# Reading a Nanobody Interface on Glutaredoxin

A tryptophan stands right beside the active-site cysteines of this target, a glutaredoxin from Acidobacteriota, and the nanobody studied here is built around it. Glutaredoxins are small redox proteins that use active-site cysteine chemistry.

Structures and binding changes alike come from a computer model judging predicted interfaces; nothing here was measured. Residues are numbered sequentially along each chain.

Target sequence: MQSSSHIGDNTPMELLVYSADWCRDCREAKRFLATHSIPYTEINIETTPGAADKVIAQTGKRGIPQFVLDGKWIQPYKPGQGFLHDEMSALFGVNANK

Starting nanobody: QVQLVESGGGLVQAGGSLRLSCAASGSTSSIDLMGWYRQAPGKQRDFLAVITSDGSTYYADSVKGRFTISRDNAKNTAYLQMNSLKVEDTAVYYCAATDSDYDIFQYWGQGTQVTVSS

The predicted pose of the binder on its target:
Amino acid sequence: MQSSSHIGDNTPMELLVYSADWCRDCREAKRFLATHSIPYTEINIETTPGAADKVIAQTGKRGIPQFVLDGKWIQPYKPGQGFLHDEMSALFGVNANK
Amino acid sequence: QVQLVESGGGLVQAGGSLRLSCAASGSTSSIDLMGWYRQAPGKQRDFLAVITSDGSTYYADSVKGRFTISRDNAKNTAYLQMNSLKVEDTAVYYCAATDSDYDIFQYWGQGTQVTVSS
């Protein structure tokens, strides 16, 4: 009895973005998400108590932005290179060429 | 290792001004971000301002127009000019700094008390 195609209905993925307003790579990350209509919740490390400490505890790093996609921590930038457009396009299944 | 020492705190009447200084020493060659925070008793630490090594600045809305951050890269020193001070600005003021490649501050001073009397 293997006709359970309705089991494949997925709920929308939850995306959290740890950021700060002064952070250039954070602004680029948010622009990418907006351009591709990817919904997210922003966690601003300057206005959310404990958020910066959580970034450090979860990633071992002091860098923002950080993505948390269904609980999985993903660094969407690389120091010296900025926001990783191609890698993030592949991750979210969107067209990097527009 | 980097050490940060704040100075310039004290008692001031409401409406007055103070200028805080934060001198960095030690392994300072790659410091990029310098910033100011404050913490009043029983409250969480508040972000106030940040300045990059190239002079770009950002301010919390609560102090925009009254506080000005600046820096002297040759001295590895940041400044916070605080004007039109209010009783609610009473707090311990902390300097923070971090190296390039990091956005979350690594180094913190011990703080300087600012007390604004009515």

The tryptophan is W22 of the target. In the starting pose, binder residues L33, F47, V50, Y58 and D103 all pack against it. Binder I104 reaches a greasy patch of target A52, V55 and I56, while Y37 hydrogen-bonds to target E46. Charged target residues surround the site: D21, R24, D25, R27 and R62. Each question below applies a mutant to the working design, the best design so far.

## Around W22: CDR2 and CDR3

What happens when the starting design takes S56E and Y58F in CDR2, with D101S and D103E in CDR3?

Prediction: this mutant is computed to be highly favorable, and all four substitutions enter the working design. S56 had no steady target contact, whereas E56 forms salt bridges with target R24 and R27. F58 keeps Y58's packing on W22 and adds D21 and R27. S101 brushes W22, C23 and R24 instead of P79. E103 packs on R62 but gives up D103's contacts with W22 and I64 and its hydrogen bonds. An acidic side chain plausibly suits the arginine pair, though the four effects cannot be separated.

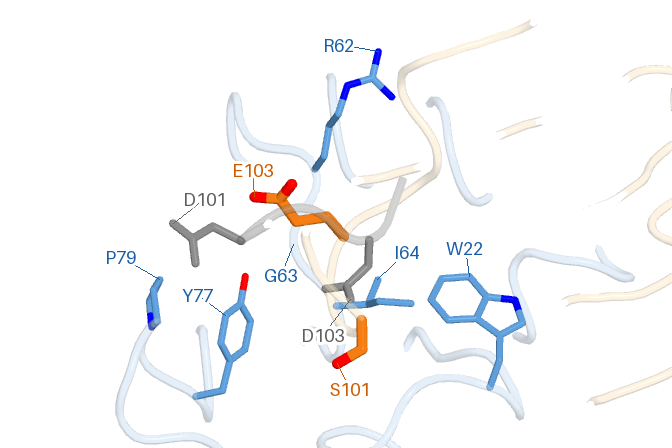
Close-up of D103E and D101S near target W22, R62, I64 and Y77, with the old side chains gray, the new ones orange and the target's residues blue. Throughout, dashed lines are the polar contacts of just the one model drawn; some don't hold up in repeat predictions, and the text doesn't count them.

How does the working design respond to V50I and F58M in CDR2, plus S101D and I104F in CDR3?

Prediction: predicted binding is far weaker, so the working design stays as it was. Yet I50 still packs on W22, as V50 did. M58 keeps D21 and W22 but loses R27, and D101 grazes much the same surface as S101. F104 retains I104's contacts with the greasy patch and its backbone hydrogen bonding with R62, even adding W22. These contacts do not explain so large a drop.

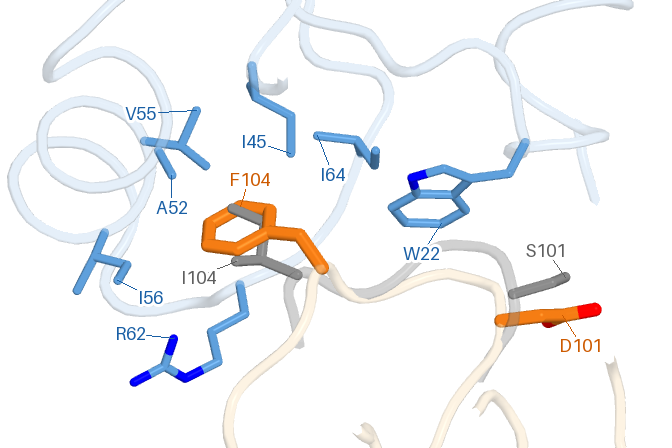
Close-up of I104F and S101D, with target W22, I45, A52, V55, I56, R62 and I64.

What do L33P in CDR1 and Y102Q in CDR3 do together?

Prediction: predicted binding is essentially unchanged, and neither substitution is carried forward. P33 packs on W22 just as L33 does. Q102 trades Y102's packing on target Y77 and P79 for C23 and D25, keeping the backbone hydrogen bond with I64. Elsewhere, binder F47 loses W22 and F58 loses R27. Gains and losses may roughly cancel.

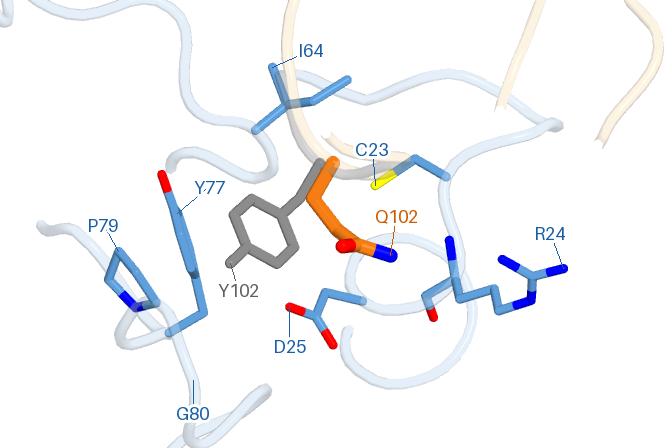
Close-up of Y102Q, with target C23, R24, D25, I64, Y77, P79 and G80.

And if CDR3 instead takes Y102S and F105L?

Prediction: the mutant is expected to be a stronger binder, and both substitutions join the working design. S102 leaves Y77 and P79, but its side chain hydrogen-bonds to D25 and to that residue's backbone; the backbone bond with I64 remains. L105 matches F105, packing on W22 with a backbone hydrogen bond to R62. Binder D32 gains a salt bridge with R24, while E56 keeps only R27. A small polar serine plausibly suits acidic D25, but the pair was not split.

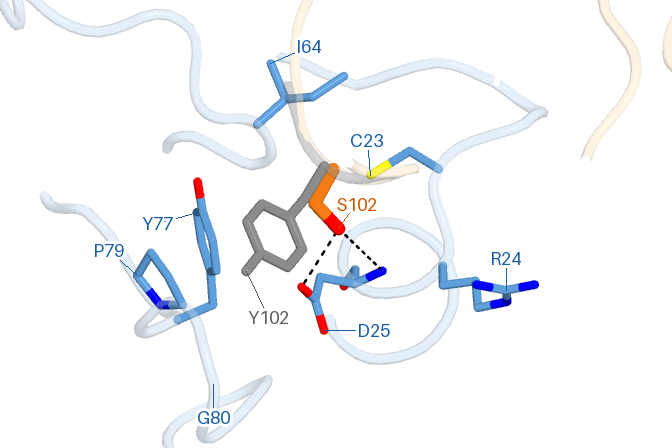
Close-up of Y102S, with target C23, R24, D25, I64, Y77, P79 and G80.

## The charged flank: R24, D25 and R27

What follows from E56W and F58E, both in CDR2?

Prediction: this mutant is computed to be highly unfavorable, and the working design is kept. E56 had a salt bridge with R27, and F58 packed on D21 and W22. The model finds no reliable placement for the mutant, so its new contacts cannot be read. One likely factor is charge: the swap removes the acid facing R27 and puts one near acidic D21.

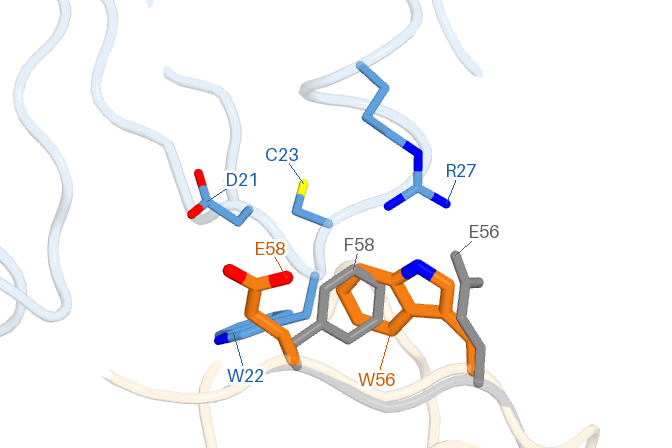
Close-up of F58E and E56W laid onto the earlier design's pose, with target D21, W22, C23 and R27.

Can CDR3 take S102G together with L105F?

Prediction: predicted binding is weaker, and the working design does not change. G102 keeps the backbone hydrogen bond with I64 but loses every S102 contact with D25. F105 reproduces L105's contacts, and binder D54 loses its salt bridge with R24. Glycine has no side chain to hydrogen-bond with D25, which may account for part of the loss.

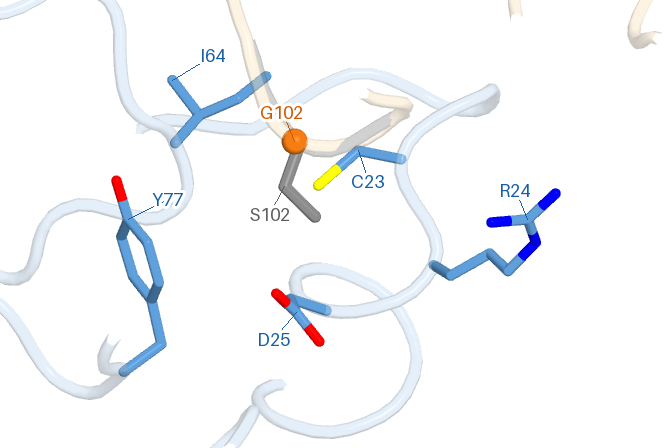
Close-up of S102G, with target C23, R24, D25, I64 and Y77.

What if V50N and E56S in CDR2 are combined with S101A and S102N in CDR3?

Prediction: the mutant is expected to be a much weaker binder, and none of it is kept. N50 only grazes W22, where V50 packed. S56 loses the salt bridge with R27, and A101 loses S101's hydrogen bond to R24. N102 still hydrogen-bonds to D25 and gains the backbone of I64, but no longer reaches D25's backbone. Binder D32 and D54 both lose R24. The drop fits a loss of charge pairing, without showing which substitution matters most.

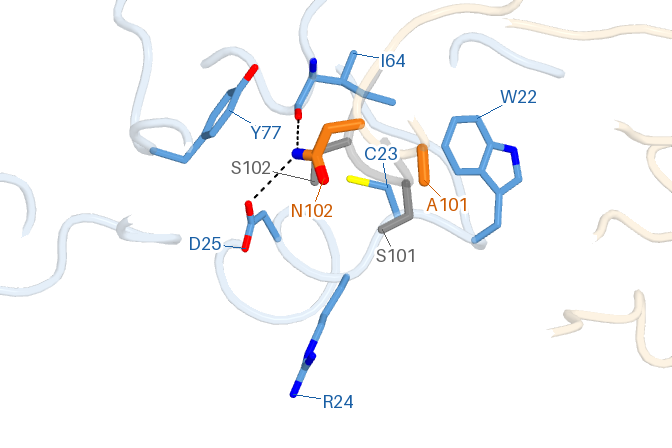
Close-up of S102N and S101A, with target W22, C23, R24, D25, I64 and Y77.

How does V50K in CDR2 fare alongside S101D, S102G and L105F in CDR3?

Prediction: predicted binding is far weaker, leaving the working design in place. K50 still packs on W22. D101, however, has no steady contact where S101 hydrogen-bonded to R24, G102 merely brushes R62 and G63, and F105 touches R62 lightly after L105's packing on W22 is lost. E56 gains R24, but D32 and D54 lose it. The loosened CDR3 probably contributes.

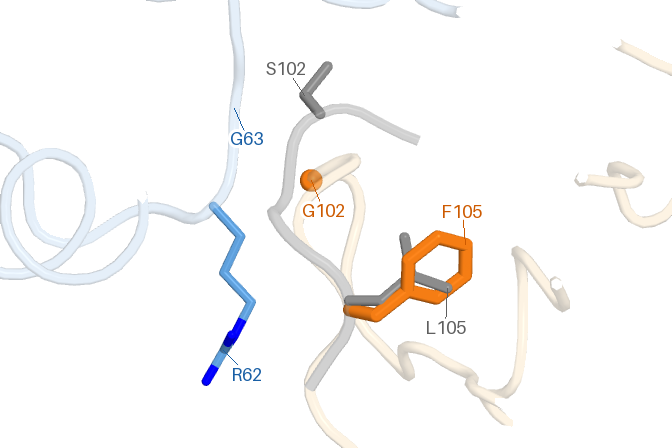
Close-up of S102G and L105F, with the old binder laid onto the new pose and target R62 and G63 drawn.

## The greasy patch and the R62 edge

What is the effect of L33M in CDR1 with I104P and L105V in CDR3?

Prediction: this mutant is computed to be highly unfavorable, so the working design stands. M33 keeps W22. P104 packs only on I45, losing I104's contacts with A52, V55, I56 and R62 and its backbone hydrogen bonding with R62. V105 keeps W22 but loses its own backbone bond to R62. F58 exchanges W22 for R27, and Q44 gains a hydrogen bond to the backbone of T47. Proline's limited capacity for backbone hydrogen bonding may contribute.

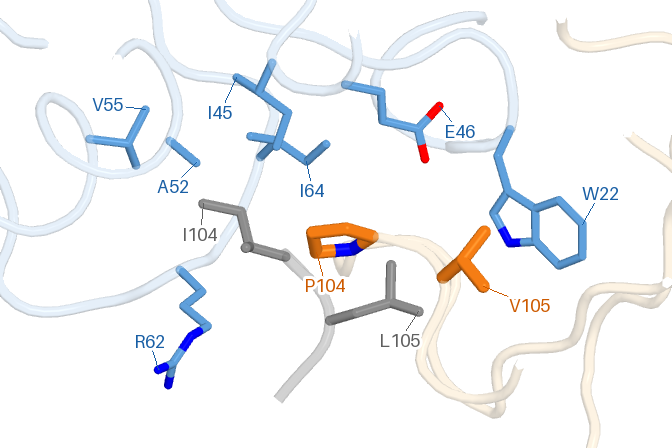
Close-up of I104P and L105V, with target W22, I45, E46, A52, V55, R62 and I64.

Does the site accept F58I in CDR2 with L105M in CDR3?

Prediction: the mutant is expected to be a weaker binder, and neither substitution is adopted. I58 still packs on D21 and W22. M105 keeps the backbone hydrogen bond to R62 but loses W22, and D32 loses its salt bridge with R24. Isoleucine also lacks the aromatic ring that F58 offers W22, a possible part of the cost.

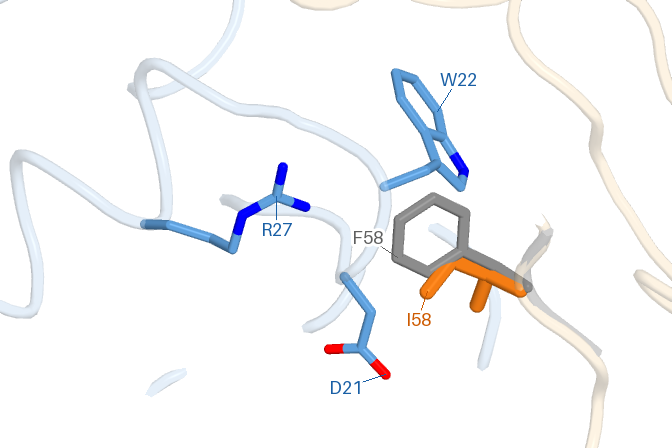
Close-up of F58I, with target D21, W22 and R27.

What about D32E in CDR1, V50W in CDR2 and L105F in CDR3?

Prediction: predicted binding falls sharply, and the working design is retained. E32 has no steady contact where D32 bridged to R24. W50 packs on W22 and hydrogen-bonds to its backbone, but L33 loses W22. F105 keeps W22 without the backbone bond to R62. Y37 gains a hydrogen bond to W22, while F47 loses E46 and D54 loses R24. The bulk of W50 may displace its neighbors.

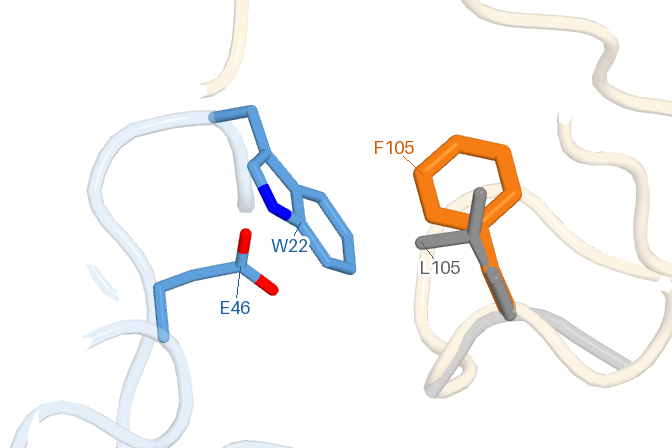
Close-up of L105F, with target W22 and E46.

What do S30G and D32E in CDR1 do with Q106G in CDR3?

Prediction: predicted binding is stronger, and all three substitutions are carried forward. Position 30 has no steady target contact before or after. E32 only brushes R24, where D32 had a salt bridge, and G106 only brushes R62, where Q106 packed. E103 gains packing on R62, but D54 loses R24 and L105 loses its backbone bond to R62. The contacts do not explain this improvement.

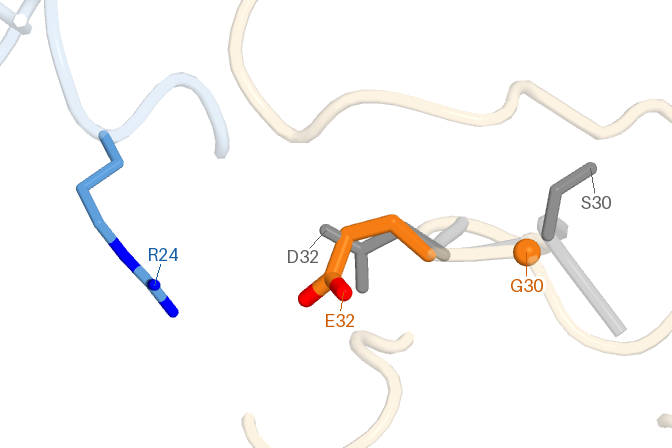
Close-up of D32E and S30G, with target R24.

## Where the loops meet

What if F58I in CDR2 is joined by I104T and G106T in CDR3?

Prediction: the mutant is expected to be a much weaker binder, and the working design is unchanged. F58 packed on D21 and W22, I104 filled the patch of A52, V55 and I56, and G106 brushed R62. The model cannot place the mutant reliably, so no replacement contacts can be described. Threonine is more polar than isoleucine, which may suit that patch poorly.

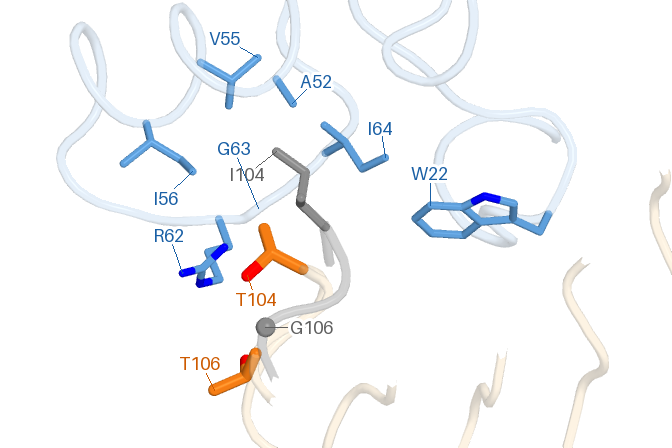
Close-up of I104T and G106T laid onto the earlier design's pose, with target W22, A52, V55, I56, R62, G63 and I64.

How do L33I, F58W and E103S, one in each CDR, work together?

Prediction: this mutant is computed to be highly unfavorable, and nothing is carried forward. I33 and W58 keep the old packing, but the predicted pose shifts. S103 leaves R62 and gains hydrogen bonds to D25 and I64, plus packing on Y77. Meanwhile E56 loses R27, S101 loses its backbone bond with R24, and Q44 moves from P49 to D53. The lost charge pairing at R27 may outweigh the new bonds.

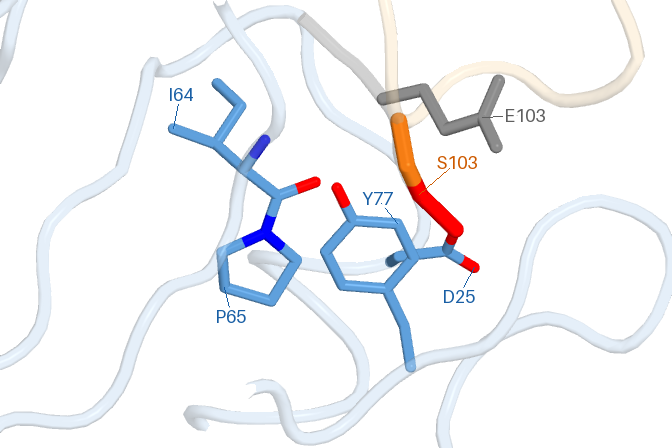
Close-up of E103S, with the old binder laid onto the new pose and target D25, I64, P65 and Y77 drawn.

What happens with V50L and F58D in CDR2 and S101P in CDR3?

Prediction: predicted binding is far weaker, and the working design remains. V50 packed on W22, F58 on D21 and W22, and S101 shared a backbone hydrogen bond with R24. Again the model offers no dependable placement. D58 would bring negative charge near acidic D21, a plausible part of the problem.

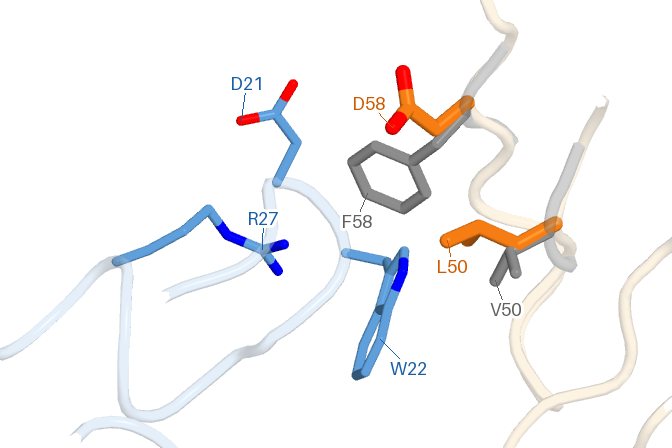
Close-up of F58D and V50L laid onto the earlier design's pose, with target D21, W22 and R27.

Can CDR3 take S102T with G106L?

Prediction: the mutant is expected to be a much weaker binder, and neither substitution is kept. T102 still packs on D25 and keeps the backbone bond with I64, but loses both side-chain hydrogen bonds to D25. L106 packs on R62, while E103 loses R62, L105 loses W22 and S101 loses R24. The missing hydrogen bonds at D25 fit the drop, though L106 may matter too.

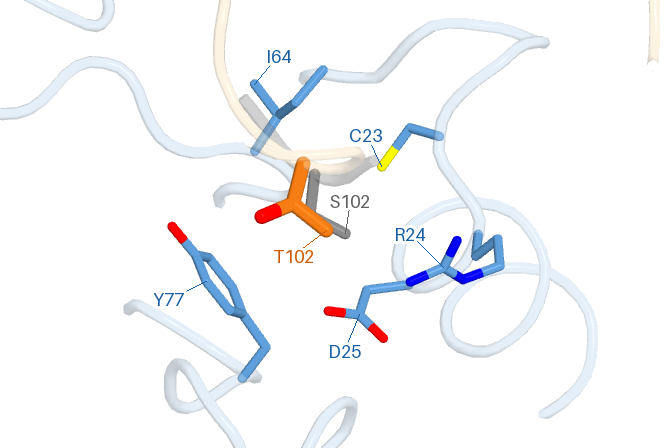
Close-up of S102T, with target C23, R24, D25, I64 and Y77.

## What this target wants from a binder

The best design overall is the one that gained S30G, D32E and Q106G, and its predicted binding is far stronger than the start's.

Final nanobody: QVQLVESGGGLVQAGGSLRLSCAASGSTSGIELMGWYRQAPGKQRDFLAVITSDGETFYADSVKGRFTISRDNAKNTAYLQMNSLKVEDTAVYYCAATDSSSEILGYWGQGTQVTVSS

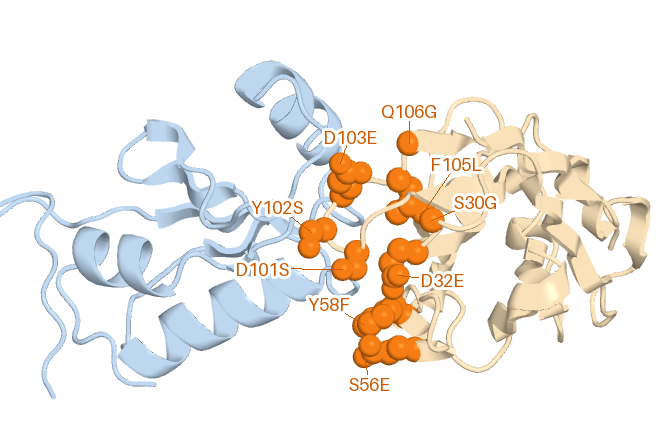
The whole final complex, target pale blue and binder pale orange, with the side chains that differ from the start as orange spheres.

The predictions favor a greasy cradle for target W22: L33, F47, V50, F58 and L105. At position 58, phenylalanine is the best choice seen; methionine, isoleucine, tryptophan and acidic residues all appear in weaker mutants, always with other substitutions. Position 50 favors valine, since larger, polar and charged replacements all accompany losses. Position 33 looks more tolerant, because proline came with no real change.

I104 should stay isoleucine to fill the patch of A52, V55 and I56; phenylalanine, proline and threonine all coincide with large losses. Facing R27, position 56 favors glutamate over serine or tryptophan. Facing D25, position 102 favors serine, with glycine, asparagine and threonine all in weaker mutants. Serine at 101 and glycine at 106 also belong to the best design, but their separate worth is untested.

The predictions advise against acid beside D21, polar side chains in the greasy patch, and bulk added where a small residue already fits. Contacts alone are an incomplete guide: some mutants keep most of them and still weaken, and one improves while losing several. Because substitutions came in groups, each of these preferences remains a lead to test singly.